The target was a nucleotidyltransferase domain-containing protein from Nitrospirota.

Target sequence: MQITKIDLRKYKKYWKEEALRSEVKKEKLRKDALKTAERLKDILIKNFSVKKIVIFGSVLQKGDFDENSDIDLAVEGLPKNAFFTALARLIMESPFEVDLKPIEDTSDLLRKRISQGKILYEKRNDS

Starting nanobody (VHH), numbered sequentially along the chain: EVQLVESGGGVVQPGGSLRLSCAASGFTLSSYNMYWYRQAAGIERELIAAIFKDGDTYYVDSVKGRFTISRDNSENTMYLQMNSLRAEDTGLYYCARPNISVDDDGGSIDYYISWGQGTLVTVSS

Backbone model:
């Protein structure tokens, strides 16, 4: 049995409409994640005296962020002994999964990903 | 449907040990970051331990070195091994998975946490 020209057009239109709905859902979710990340940045600044905060990963890439994605943050100036206290606070304040990385102790691969990210905060130095 | 069922709580003397279980259904446990929370009477739930998708584990300072989070992917079950228990460890213990649900129409995004019913741990002499 061969698909008719009318059937094929209806089939293609349906899939285009479903793809558009999926992209709208992802974009709305990504924008909510970015708003959440701004709030998480403020928590880090207020409570943990960090020097720099970078957001990176799929949250910056239209079409890549979905309901199973993490907000990826990298921080500079967070002591190792405060790391999980900070991470736990962010997890408790975020509806999204949060992944926090110390900039000081990153692999070359992760450092490259962070360098392609967006700086949310950087403490000014008078140097 | 996401379901989490905690078990393994009980009454134990200080210095004792308990192993809590969190049986998961409706999802593959190893595909998500998973968490243990506890709630003492009159206090908000606090995050005490986490196991991430990649296997990394994290603990709040008050339990570090005494508690171990782990999972058995073949049983779709997470565990919390609690050693050297103290009176301040008394409380209701919950496993948790955060969720994001998006309407088919794309109009609503719901953020919620799936909790189990909790399992009670009492540390008393």
């Amino acid at each position: 049995m061969q698909i008719t020209k009318i059937d094929l057009r209806k089939y293609k239109k349906y899939w285009k409409e479903e793809a558009l709905r999926s992209e709208v859902k992802k974009e709305k979710l990504r924008k909510d994640a970015l708003k959440t990340a701004e709030r998480l940045k403020d928590i880090l600044i207020k409570n943990f005296s960090v020097k720099k905060i970078v957001i990176f990963g799929s949250v910056l890439q239209k079409g890549d962020f979905d309901e199973n994605s993490d907000i990826d943050l990298a921080v500079e100036g967070l002591p190792k002994n405060a790391f999980f206290t900070a991470l736990a606070r962010l997890i408790m304040e975020s509806p999204f999964e949060v992944d926090l990385k110390p900039i000081e102790d990153t692999s070359d691969l992760l450092r490259k990903r962070i360098s392609q990210g967006k700086i949310l905060y950087e403490k000014r130095n008078d140097s | 449907e996401v379901q989490l069922v905690e078990s393994g709580g009980g009454v134990v003397q200080p210095g004792g040990s308990l192993r809590l279980s969190c049986a998961a259904s409706g999802f593959t446990l190893s595909s998500y970051n998973m968490y243990w929370y506890r709630q003492a009477a009159g206090i908000e739930r606090e995050l005490i331990a986490a196991i991430f998708k990649d296997g990394d584990t994290y603990y709040v300072d008050s339990v570090k070195g005494r508690f171990t989070i782990s999972r058995d992917n073949s049983e779709n079950t997470m565990y919390l091994q609690m050693n050297s228990l103290r009176a301040e460890d008394t409380g209701l213990y919950y496993c948790a998975r955060p969720n994001i649900s998006v309407d088919d129409d794309g109009g609503s995004i719901d953020y919620y946490i799936s909790w189990g019913q909790g399992t009670l741990v009492t540390v008393s002499s």

Every structure and every effect on binding described here came from computation, and none was measured in an experiment.

## Candidate 1: Y111→V

The first substitution replaced a large aromatic residue in the binder's CDR3 with a small, branched one. The starting design had no reliable placement on the target, so none of its residues, Y111 included, could be assigned contacts. The candidate ranked worse, and the starting sequence remained the working design. The variant's placement was also uncertain, leaving the loss unexplained.

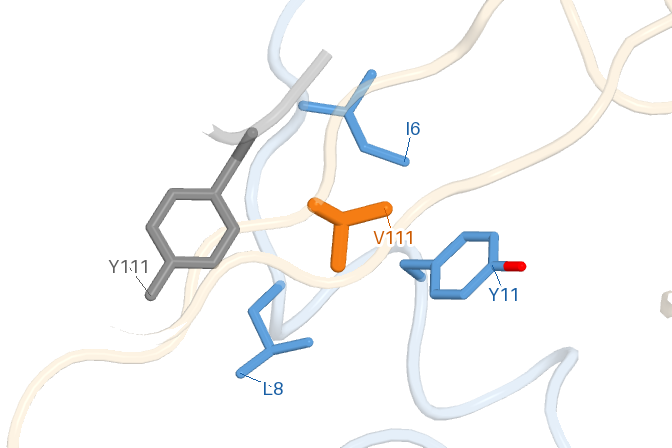
Y111→V near target I6, L8 and Y11, with the old binder overlaid on the new pose, the old side chain gray, the new one orange and target residues blue. Throughout, dashed lines are the polar contacts of just the one model drawn; a bond that most other predictions lack is treated as absent in the text.

## Candidate 2: N33→D

In CDR1, N33 had no known partner, and aspartate kept its shape while adding a negative charge. Predicted affinity was lower, so asparagine stayed. Without a dependable model of the complex, the loss could not be traced to a particular repulsion.

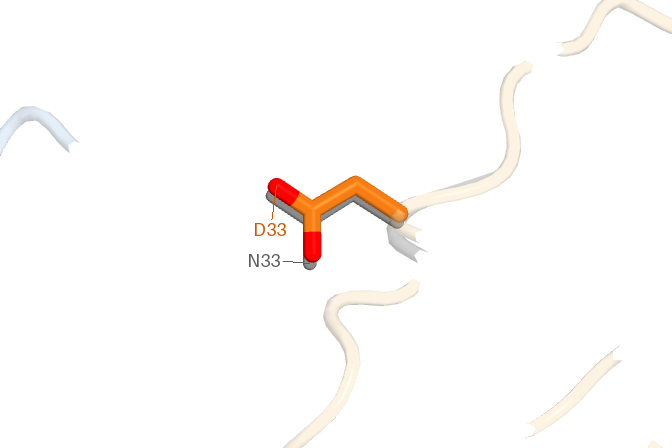
N33→D, with the old binder overlaid on the new pose and no target residue near enough to draw.

## Candidate 3: F52→W

This substitution enlarged the aromatic side chain of F52, a CDR2 residue whose contacts were undetermined. Computed binding went down and the change was dropped. The binding mode remained unresolved, giving no structural reason for the result.

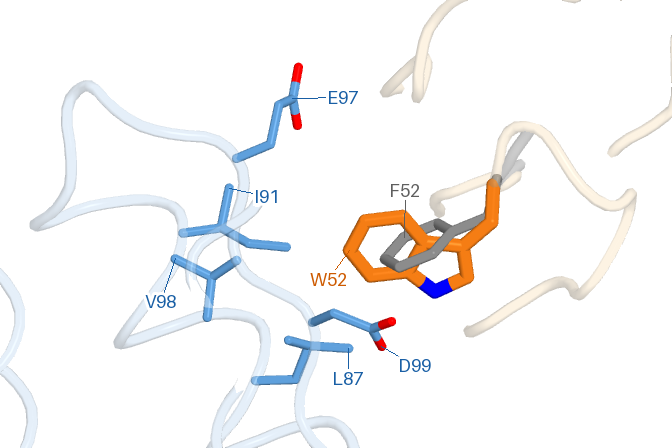
F52→W beside target L87, I91, E97, V98 and D99.

## Candidate 4: Y35→L

Leucine removed both the ring and the hydroxyl of Y35 in CDR1, which had no established contacts. The candidate was predicted to bind worse and was set aside. It could not be placed with confidence either, so it was unclear which feature of tyrosine mattered.

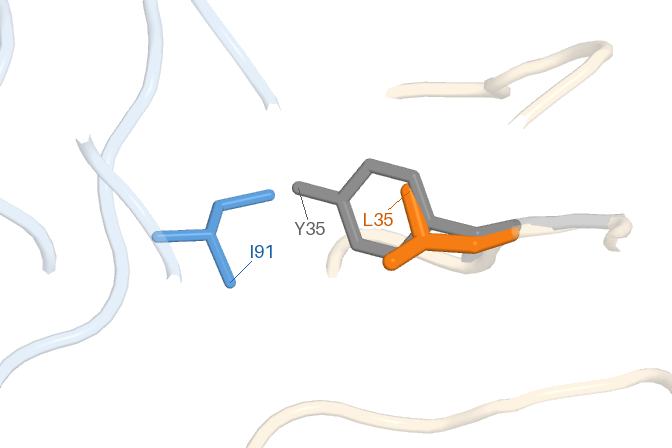
Y35→L near target I91, with the old binder overlaid on the new pose.

## Candidate 5: I109→F

I109 in CDR3, its partners likewise unknown, was exchanged for a larger, flatter hydrophobic residue. The result was a predicted loss, and isoleucine was retained. No trustworthy contacts emerged to explain it.

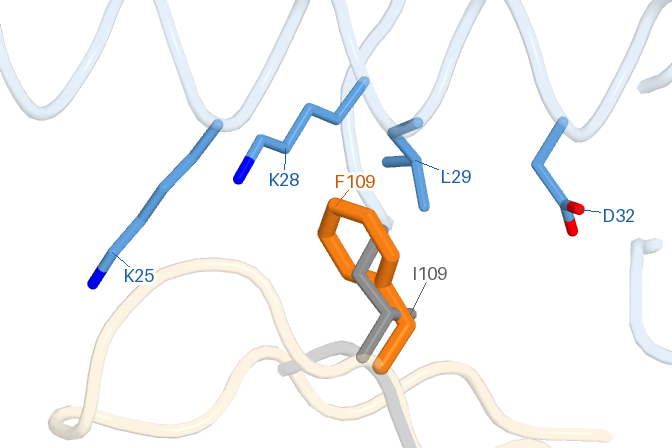
I109→F with target K25, K28, L29 and D32.

## Candidate 6: G106→H

Histidine added a side chain at G106, a CDR3 position with no assigned contacts. This candidate ranked worse and was not kept. Its position on the target stayed uncertain. Glycine allows backbone turns that other residues disfavor, so the loop may have needed that freedom, although no contact supported the idea.

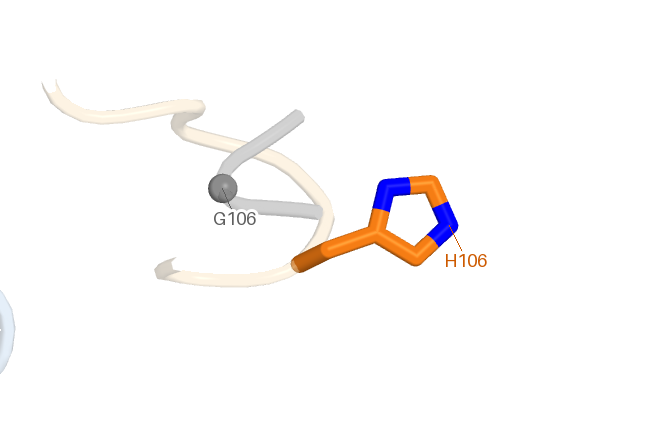
G106→H, with the old binder overlaid on the new pose and no target residue within drawing distance.

## Candidate 7: I109→E

Here I109 in CDR3, still without defined partners, became a negatively charged glutamate. Computed binding went down, leaving the working design unchanged. The modelled complex was too uncertain to separate the cost of the charge from that of losing a hydrophobic side chain.

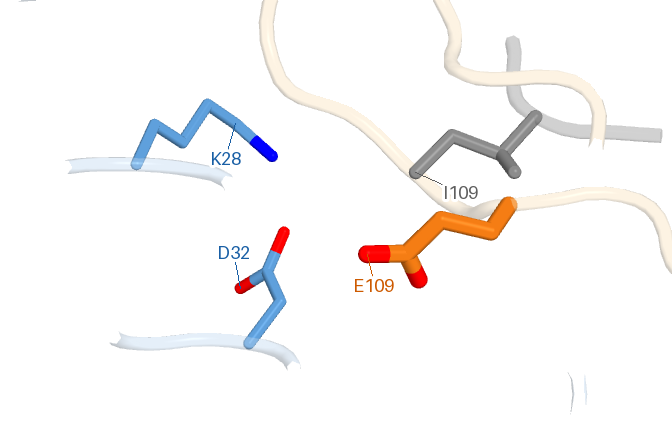
I109→E near target K28 and D32, with the old binder overlaid on the new pose.

## Candidate 8: N33→H

The amide of N33 in CDR1, whose contacts were unknown, was replaced by an imidazole ring. Predicted affinity was about the same, and the substitution was not adopted. Both side chains can donate and accept hydrogen bonds, which might explain the tolerance, but there was still no reliable binding mode to check.

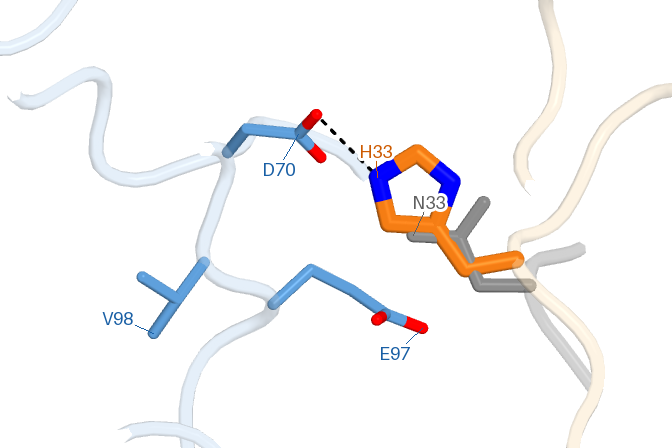
N33→H beside target D70, E97 and V98.

## Candidate 9: Y111→F

This substitution removed only the hydroxyl from Y111 in CDR3, a residue with no assignable contacts. The candidate was predicted to bind far better and became the working design.

The binder now took a well-defined position, with F111 resting against P95 and F96 in a target loop. Proline and phenylalanine offer a nonpolar surface that suits an aromatic ring, whereas a hydroxyl is costly to bury without a hydrogen-bond partner. Valine had also lacked the hydroxyl and had ranked worse, so the likely requirement was a side chain both large and nonpolar.

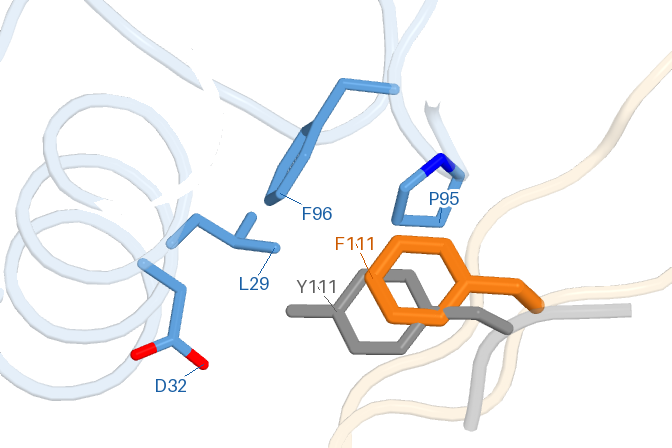
Y111→F with target L29, D32, P95 and F96.

## Candidate 10: Y59→F

On the working design, now carrying F111, the hydroxyl was removed from Y59 in CDR2, which only grazed target F84. Computed binding was essentially unchanged, and tyrosine stayed. F59 made the same marginal contact, suggesting that this position lay too near the edge of the interface for its hydroxyl to matter.

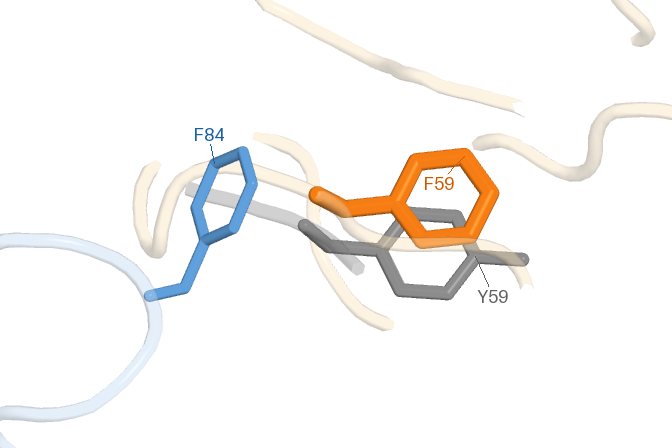
Y59→F beside target F84.

## Candidate 11: V102→F

Phenylalanine replaced V102 in CDR3, which lay against K25 and L29 on a target helix and hydrogen-bonded to K25 through its own backbone. Predicted affinity was far lower, so valine was kept. The binder no longer had a reliable placement. A plausible inference was that the ring did not fit where valine had sat and disturbed the loop's approach to the helix.

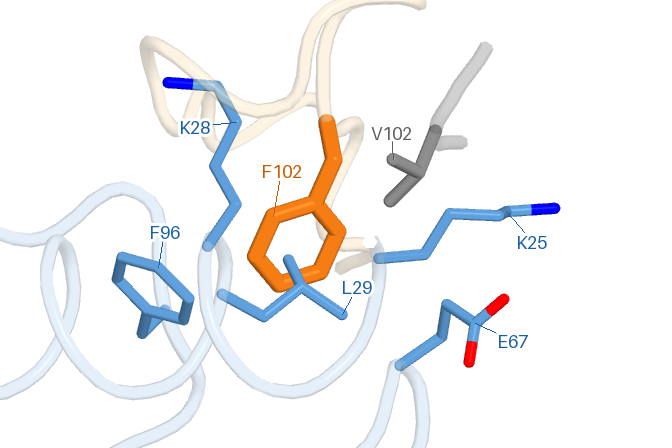
V102→F, with the variant overlaid on the earlier design's pose, among target K25, K28, L29, E67 and F96.

## Candidate 12: I109→W

In the working design, I109 of CDR3 nestled against K28, L29 and D32 on the same target helix. Substituting tryptophan brought a large predicted loss, and the change was discarded. The defined binding mode disappeared, perhaps because the indole was too bulky for the space. Phenylalanine and glutamate had also ranked worse here, albeit in the poorly placed starting design, and together the three results suggested a preference for a moderately sized aliphatic residue.

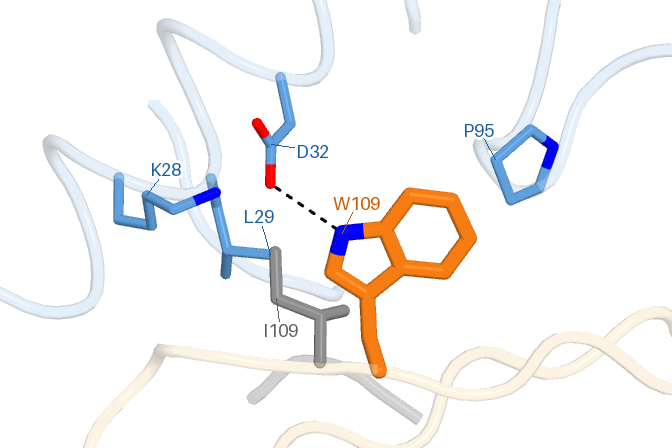
I109→W with target K28, L29, D32 and P95.

## Candidate 13: V102→Y

Tyrosine took the place of V102, the CDR3 residue that touched target K25 and L29 and made a backbone hydrogen bond to K25. The candidate ranked far worse and was not carried forward. As with phenylalanine, the complex became uncertain. The shared result pointed to the aromatic ring as the likely problem, with or without a hydroxyl.

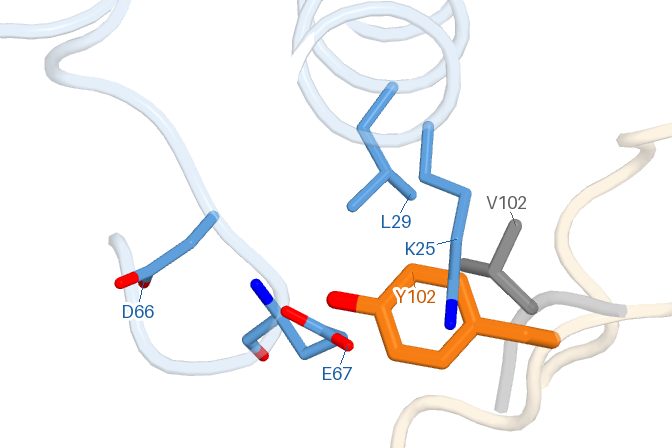
V102→Y, with the variant overlaid on the earlier design's pose, near target K25, L29, D66 and E67.

## Candidate 14: P98→K

P98, near the start of CDR3, sat against target E97 and was replaced by a long, flexible, positively charged lysine. Computed binding went up sharply, and this candidate, carrying both K98 and F111, became the working design.

K98 kept the contact with E97 and added hydrogen bonds to the backbone of target I91, S94 and F96. These lie where a helix gives way to a loop, a setting that often leaves carbonyl oxygens free to accept bonds from an ammonium group. Proline could donate none, so satisfying these oxygens was a likely source of the gain. Removing its backbone constraint may also have helped.

The interface shifted elsewhere too. Binder N33 came against target E97, and binder Y58 gained hydrogen bonds to target D99 and K101. Meanwhile binder L47 lost contact with target I91, binder F52 lost contact with target L87, and the backbone bond from binder V102 to target K25 disappeared. The predicted gain may therefore have reflected this wider adjustment as well as the lysine's own bonds.

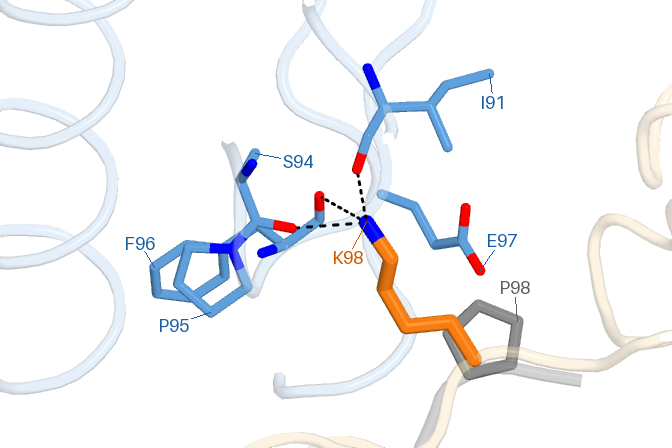
P98→K with target I91, S94, P95, F96 and E97.

## Candidate 15: V102→I

Isoleucine added one carbon to V102 in CDR3, which still touched target K25 and L29. The candidate ranked about the same, so valine remained. I102 contacted L29 but no longer K25, while binder F111 picked up a contact with target S94. The position appeared to tolerate a slightly larger branched side chain, though the aromatic substitutions had been tried before K98 was present and were not a strict comparison.

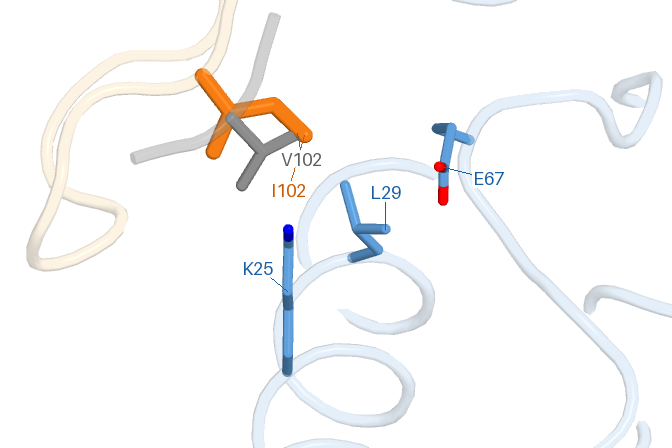
V102→I near target K25, L29 and E67.

## Candidate 16: Y58→R

Arginine replaced Y58 in CDR2, which lay against target F83, F84 and L87 and hydrogen-bonded to target D99 and K101. Predicted affinity hardly moved, and the working design kept tyrosine.

R58 retained the F84 contact, formed a salt bridge with D99 and hydrogen-bonded to the backbone of target L100. It gave up F83 and L87, however, and brought a positive charge close to K101. Elsewhere, binder K98, I100 and F111 gained contacts with target I91, P95 and S94, respectively. Binder Y35 lost its packing against target E97, and binder D54 was no longer close to the like charge of target D99. The favorable and unfavorable changes probably offset one another.

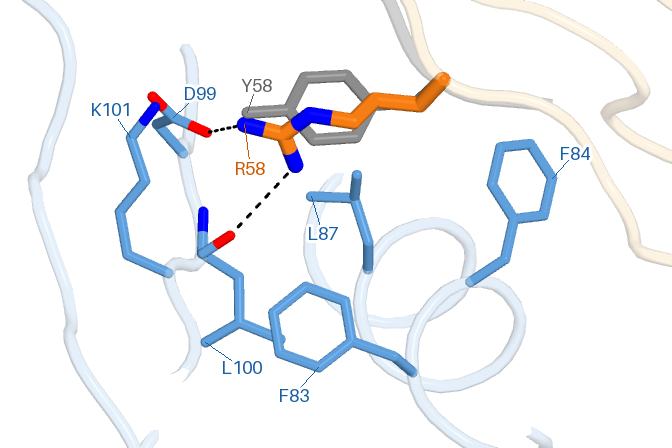
Y58→R with target F83, F84, L87, D99, L100 and K101.

## The final design

The best design overall was candidate 14, carrying P98→K/Y111→F. It was predicted to bind far better than the starting nanobody and had a confidently modelled interface.

Final sequence: EVQLVESGGGVVQPGGSLRLSCAASGFTLSSYNMYWYRQAAGIERELIAAIFKDGDTYYVDSVKGRFTISRDNSENTMYLQMNSLRAEDTGLYYCARKNISVDDDGGSIDFYISWGQGTLVTVSS

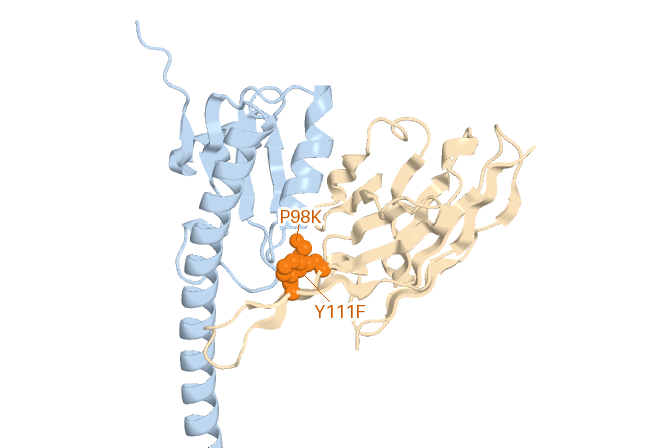
The whole final complex, with the target pale blue, the binder pale orange and the side chains of P98→K/Y111→F as orange spheres.

## What the predictions favored

Both large predicted gains involved the target stretch from I91 to E97. The predictions favored lysine at binder position 98, donating hydrogen bonds to the target backbone, and phenylalanine at 111, offering a nonpolar ring to target P95. Binder I100 and I109 added contacts with target F96.

Along the target helix bearing K25, L29 and D32, branched aliphatic residues fared best: valine or isoleucine at binder position 102 and isoleucine at 109.

The rest of the modelled interface was less thoroughly tested. Binder N33 and Y35 hydrogen-bonded to target E97, and binder K53 and D56 formed salt bridges with target D70 and K101, respectively. Binder F52 lay against target V98 and D99, while binder Y58 and the framework residues L47 and V60 gathered around target F84. Position 58 accepted tyrosine or arginine, each combining packing with polar bonds.

The predictions argued most strongly against aromatic residues at binder position 102 and tryptophan at 109. On weaker evidence from the poorly placed starting design, they also disfavored N33→D, Y35→L, F52→W, G106→H, I109→F, I109→E and Y111→V. Overall, they favored a binder that supplied hydrogen bonds and a nonpolar ring around the target's P95 loop while keeping bulky rings away from the helix around L29.